Client: The target is a rubrerythrin diiron-binding domain-containing protein from Bacteroidota: MINNNVLFRLSNLCIFETKKAMENKAAIDILKTAIIMEKRGQAMYEEVVEKTKSEDVKKIFRTMADEENMHAKFLGEQLKNLMNNNSFVKQDLHAAEMDESIISEILTDKITSEISGAGFEAAAIGAAIDMETKSIEVYRKRAEESNDQNEKDLFNWLADWEKGHYEVLNKLDQELKESIWNDNQFFPF

The starting minibinder is: MREASRRIMRALAEYFEEAGGNPELRAEGAPFMRRLFALFTNPPTEEQELEDLLDEVEEGIEEIRRQ

Folding the sequences together gives this model.
């Protein structure tokens, strides 16, 4: 006959194991969803690369597509560790920033004159701004809701990276609008 | 889904080439680009609903091309 102390401890262990299993399943689903989101963003940026006639826009979007792929790899590492070891690991998240020389090269000179009739590039930049804004919101929320510091660190790092993408795209959008104004002496909304 | 988005992106590239620097035509096309990005990156749960919405985007592009 099992005594009452052993039954009480077995019941509490079962409750703890059930809660942990539910938390791990939720975290796995969150990571899978984030990987899908990164790969879809990468694909959209690659579509712009394939269609644009602007070499400067192509460089920017290819760089962002490559960085979305890197994000998916960092997410994939955490997913694998969570599935295999039931835990998040500390990742080396300090290693990468957008190459500022690419940004400086693009912004020094002539992007607006080279794409001044290019509605496709303007539309793609605007759509990408919307996408990055949504990604920042999603990643900040996931970081706020997490109870694991390594998971929080990953999602805040992703949000900071996507904010970097937003800032580059917003700068391009502003430069394009200023070029249209100077050429036509009119600035439409 | 990937094939539909590629087809729509091609149609958008062709539309903007035809529009050239015309600001009114550019403004008519831009929402379709935004819609394509939104549908592809945050699709509805049901695949048939996504296909219907992408068809609507493509039909809308063809409508503004005829004008």

Consultant: All the structures and binding changes here are a model's predictions, not observations.

Client: In what direction, if any, would L12Q/E17R move binding?

Consultant: Sharply downward, by prediction, with no reliable placement on the target. In the binder's first helix, L12 grazes target F120 and E17 forms a salt bridge with target K53. Arginine would put a positive charge opposite that lysine, a plausible cause, though the polar glutamine may contribute. The starting design remains the current lead.

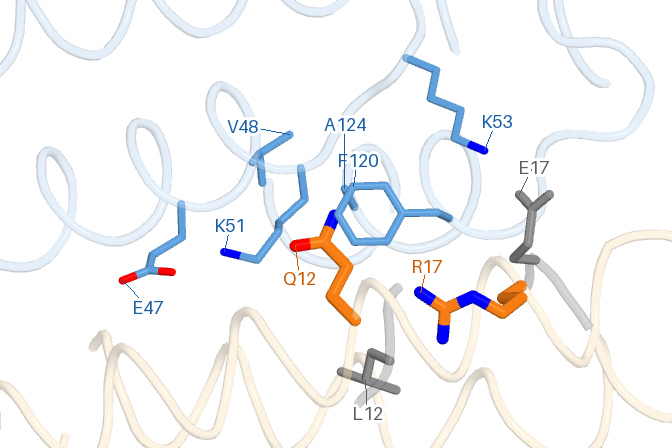
L12Q/E17R overlaid on the earlier pose near target K53 and F120, with old side chains gray, new ones orange and target residues blue. Only one of the repeated predictions is pictured each time, with dashes for its possible hydrogen bonds; the text counts only contacts that most of the models share.

Client: Suppose someone swapped in F16T/F37M. Would that be an upgrade?

Consultant: No, a large predicted downgrade, with no dependable pose. Binder F16 lies against target G119, F120 and A123. Binder F37, in the second helix, nestles among target M44, Y45, V48, A127, A128 and M131. Removing both rings probably leaves these nonpolar surfaces poorly covered.

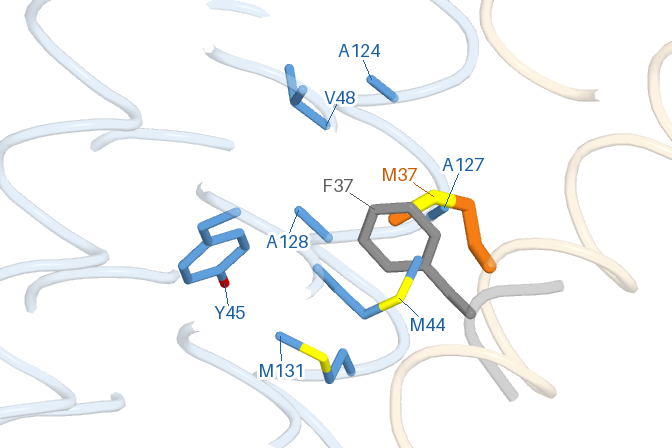
F37M overlaid on the earlier pose, among target M44, Y45 and M131.

Client: Is R2D/F40Y bad news for binding?

Consultant: Yes, very bad news in the model, which finds no convincing complex. Binder R2 brushes target A43 and E47, so aspartate could be repelled by that glutamate. Binder F40 rests on target R40, A43 and M44, and tyrosine adds a hydroxyl to its ring. This design alone cannot separate the two effects.

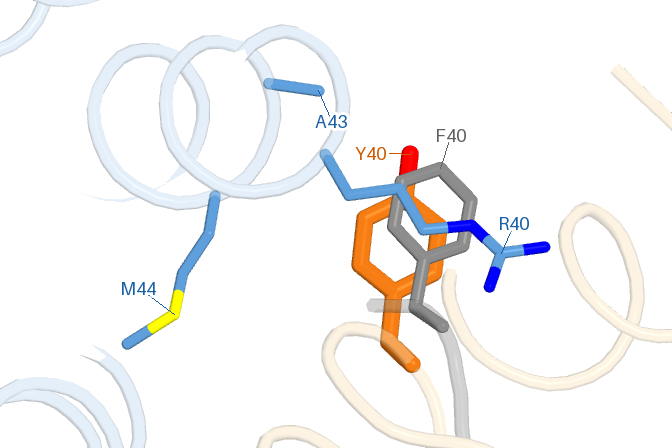
F40Y beside target R40, A43 and M44.

Client: Evaluate L12F/F37M: better binder, worse binder, or equivalent?

Consultant: A much worse binder is predicted, without a settled pose. Phenylalanine adds bulk where binder L12 only skims target F120. F37M has now appeared in two losing designs, hinting that flexible methionine fills the target's hydrophobic pocket less well than a flat ring.

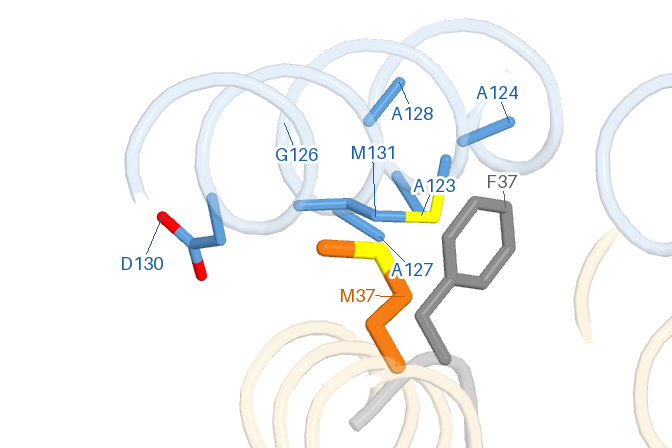
F37M overlaid on the earlier pose, near target A124, A127 and M131.

Client: Say what F16Y/F37W does to the interaction.

Consultant: It greatly loosens the modelled interaction, and the placement becomes uncertain. Both binder positions stay aromatic, so that alone is not enough. Tyrosine brings a hydroxyl toward the nonpolar patch around target F120, and tryptophan may be too large for the space between target M44 and A127.

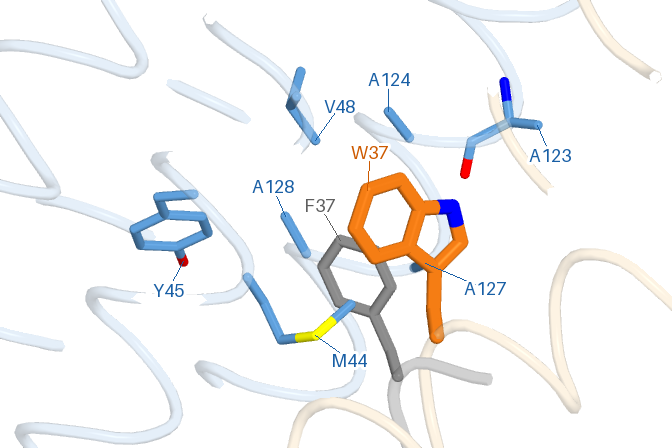
F37W overlaid on the earlier pose, near target M44, Y45 and A127.

Client: How would binding shift if the binder took on F16V/F37V?

Consultant: It would likely weaken a great deal, and no trustworthy pose emerges. Valine is hydrophobic but short, and probably cannot reach the target surfaces that the two rings cover. Its branching close to the backbone also makes it a poor helix former.

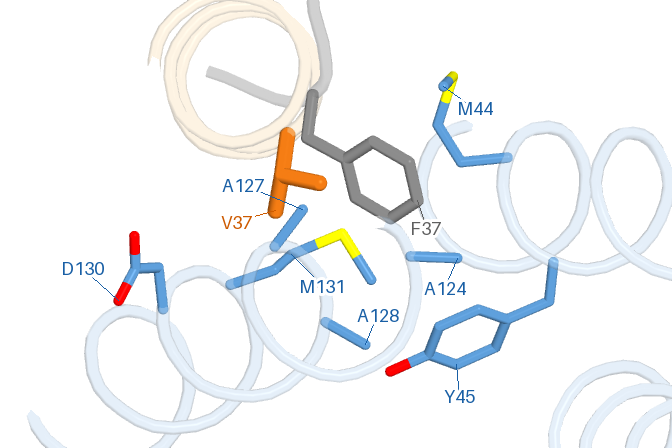
F37V overlaid on the earlier pose, facing target M44, A127 and M131.

Client: Which way would L12Q/M33L move binding?

Consultant: Far downward, the model says, with no clear docking position. Binder M33, in the second helix, lies across target F120, A123 and A124. Shorter, branched leucine may fit that surface less well, but L12Q was also in an earlier losing design and could be responsible.

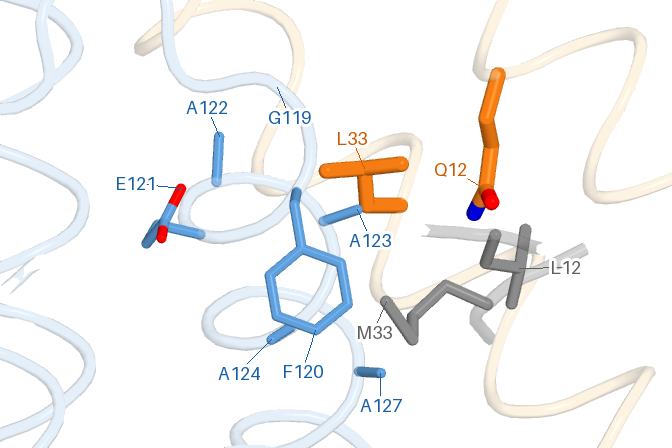
M33L and L12Q overlaid on the earlier pose, near target F120, A123 and A124.

Client: Would swapping in L12I/R26D be an upgrade?

Consultant: No, a steep downgrade is expected, and the complex is poorly defined. Binder R26, in the second helix, hydrogen-bonds to the backbone of target S116 and leans on G119. Aspartate has neither arginine's reach nor its hydrogen-bond donors. L12I looks milder, though its effect is not isolated.

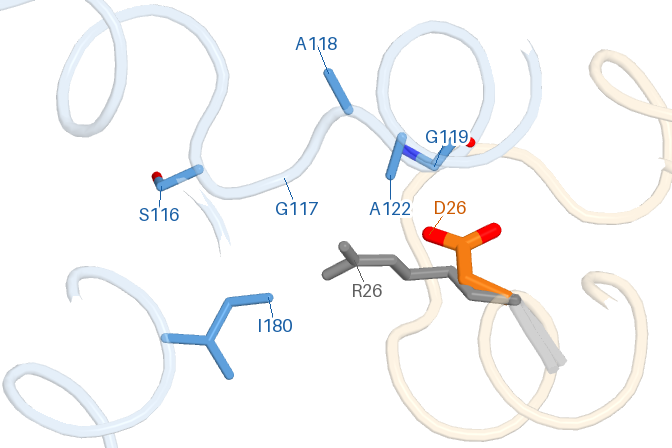
R26D overlaid on the earlier pose, near target S116 and G119.

Client: Would M9W/R26L be bad news?

Consultant: Yes, predicted binding falls a long way. Binder M9, in the first helix, touches target E47 and F120, and tryptophan keeps these while adding M44 and V48. Binder L26 meets target G119 and F189 but loses the hydrogen bond to S116, and binder T41 leaves target R40. The added hydrophobic contact apparently does not offset those losses, or the bulky ring is itself a burden.

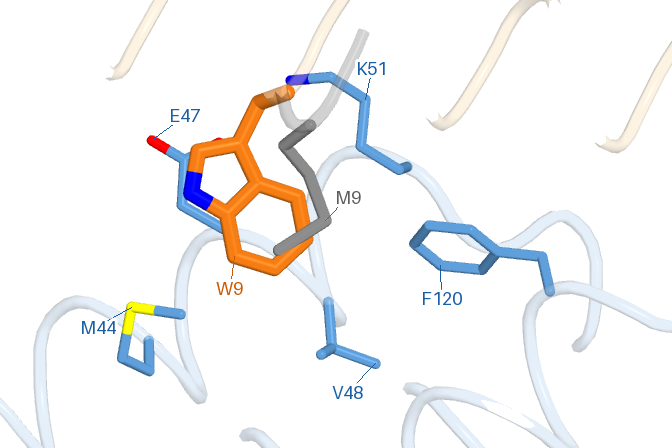
M9W among target M44, E47, V48 and F120.

Client: Is L12F/R34G better, worse, or equivalent?

Consultant: Much worse by prediction, with no credible pose. Binder R34 forms a salt bridge with target D130, hydrogen-bonds to the backbone of G126 and lies along A127. Glycine gives up that side chain and may destabilize the second helix. L12F remains a suspect too.

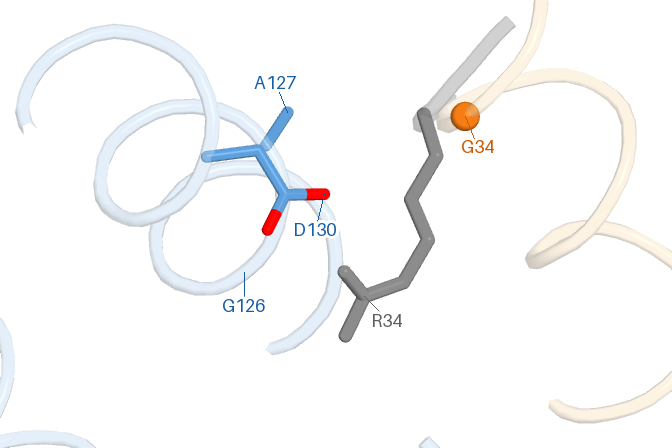
R34G beside target G126, A127 and D130.

Client: What does F16Y/R26A do to the interaction?

Consultant: It loosens it severely in the model, leaving the binder's position unresolved. Both original side chains meet the target at G119. Alanine cannot reproduce the arginine's hydrogen bond to target S116, and the tyrosine hydroxyl may lack a partner, so either could undermine this end of the interface.

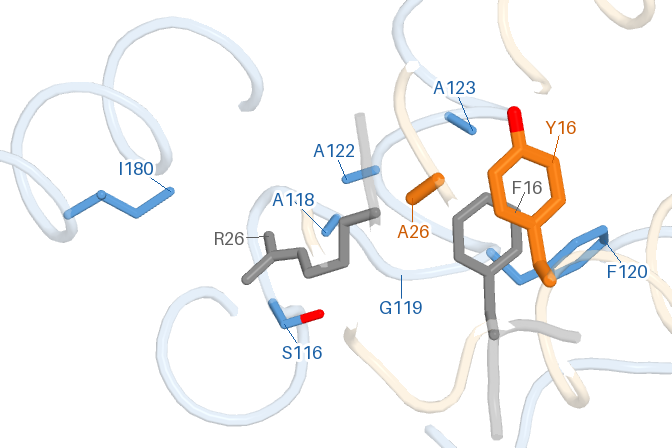
F16Y and R26A near target S116, G119 and F120.

Client: How would binding shift with M9H/M33W?

Consultant: It would probably weaken drastically, and no firm pose is found. These binder methionines both contact target F120. Histidine is more polar and tryptophan much bulkier, so they may hug that ring less well than the pliable originals.

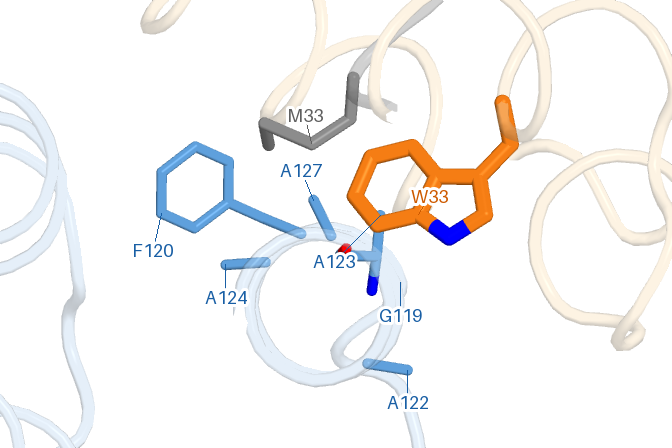
M33W overlaid on the earlier pose, near target F120, A123 and A124.

Client: In what direction would P23R/L36V move binding?

Consultant: Upward, by prediction, and this becomes the current lead. Both sit in the binder's second helix. P23 has no steady target contact, whereas arginine lightly touches target A118 and N184. V36 keeps leucine's contact with target M44. Elsewhere, binder M9 gains target M44, and binder F40 gains a backbone hydrogen bond to target R40, which binder P43 leaves. A subtle reseating may explain the gain, but neither mutation can be credited alone.

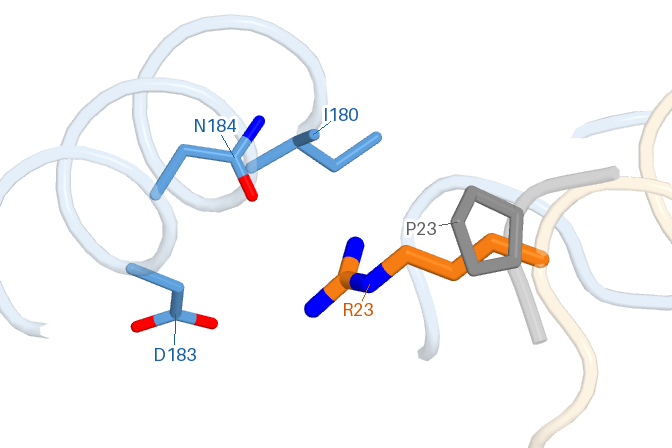
P23R near target I180, D183 and N184.

Client: Suppose R23Q/A30S went into that lead. An upgrade?

Consultant: No, a major predicted downgrade, with no assured pose. Glutamine removes the charge at binder position 23, and serine adds a hydroxyl where binder A30 skims target A123. The original contacts are so light that they do not explain a drop this large.

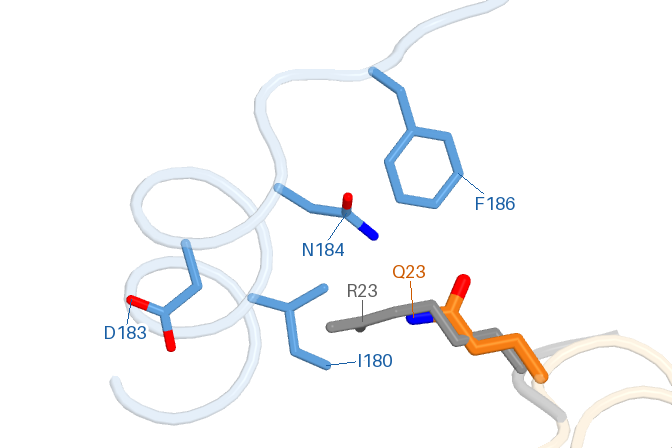
R23Q near target I180, D183 and N184.

Client: Is S5A/F40Y bad news?

Consultant: No, it's good news in the model, and both mutations join the current lead. In the binder's first helix, A5 grazes target M44 just as serine does. Binder Y40 retains the contacts with target R40 and M44 and the backbone hydrogen bond. These unchanged contacts do not explain the gain, though alanine may steady the helix. Since tyrosine is tolerated here, R2D looks the likelier culprit in R2D/F40Y, albeit in a different background.

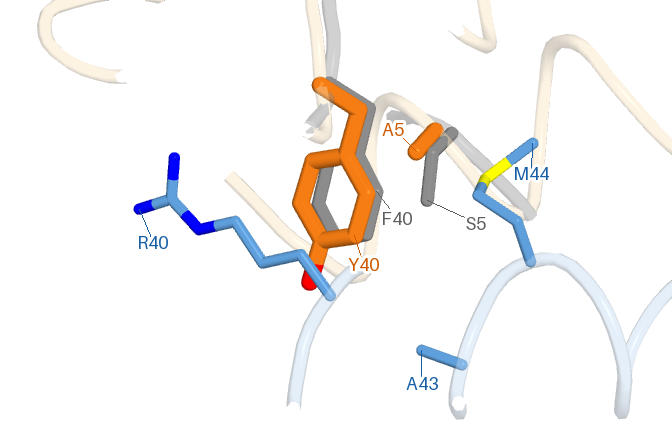
F40Y and S5A near target R40, A43 and M44.

Client: Evaluate F16M/Y40H: better, worse, or equivalent?

Consultant: A far worse binder, as computed. Binder M16 still meets target G119 and F120 but loses A123. Binder H40 stays against target R40 and M44 without the backbone hydrogen bond. The current lead's salt bridge from binder R2 to target E46 also disappears. The smaller replacements seem to seat the binder less snugly.

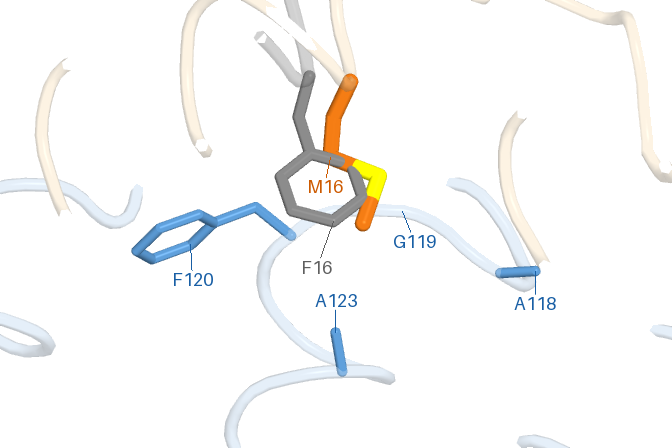
F16M beside target G119, F120 and A123.

Client: Say what R10P/F16L does to the interaction.

Consultant: The prediction is a far looser interaction, with no well-defined complex. Binder R10 only brushes target K51, but proline in the middle of the first helix would break its backbone hydrogen bonding. Leucine also gives up the flat ring that covers target G119, F120 and A123.

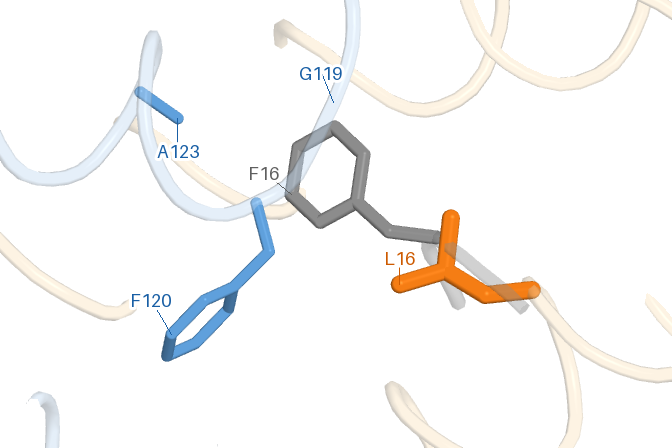
F16L beside target G119, F120 and A123.

Client: How would binding shift if the binder took on R23M/R26Y?

Consultant: It would likely weaken greatly, and the pose moves. In the current lead, binder R23 lightly touches target I180 and N184, while binder R26 only skims S116, A118 and G119. Methionine instead settles on target A127 and tyrosine on A123. Binder R2 loses its salt bridge to target E46, binder A13 leaves target K51, and binder Y40 loses its backbone hydrogen bond. The new hydrophobic contacts may draw the binder out of register.

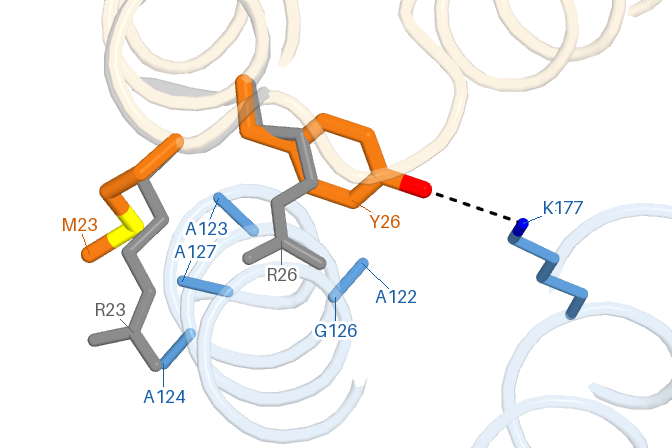
R26Y and R23M near target A123 and A127, with the old binder overlaid on the new pose.

Client: Which design comes out best overall?

Consultant: The one carrying S5A/P23R/L36V/F40Y, which has a confidently modelled interface and is predicted to bind better than the start: MREAARRIMRALAEYFEEAGGNRELRAEGAPFMRRVFALYTNPPTEEQELEDLLDEVEEGIEEIRRQ

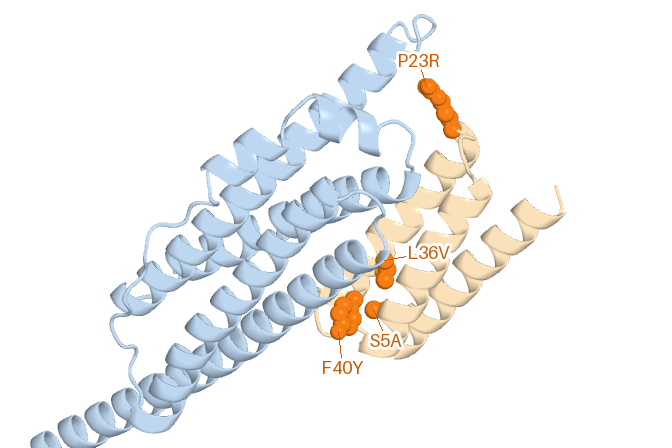
The whole final complex, with the target pale blue, the binder pale orange and side chains that differ from the start as orange spheres.

Client: What does this target want from a binder?

Consultant: The predictions favor a closely fitted hydrophobic center: phenylalanine at binder 37 against target M44, Y45, A127, A128 and M131, phenylalanine at binder 16 over target G119, F120 and A123, and methionines at binder 9 and 33 around target F120. Alongside, binder V36 and an aromatic ring at 40 cover target M44, and binder T41 meets target R40 and M131.

At the rim they favor complementary charges: binder R2 with target E46, binder R6 with target E47, binder E17 with target K53, and binder R34 with target D130. They also favor keeping binder L12 and the arginines at 23 and 26, despite their light contacts.

Mutations came in pairs, so each preference is an inference. Still, the predictions argue against resizing the central side chains or making them polar, reversing rim charges, putting proline or glycine mid-helix, and trading rim arginines for extra hydrophobic contact.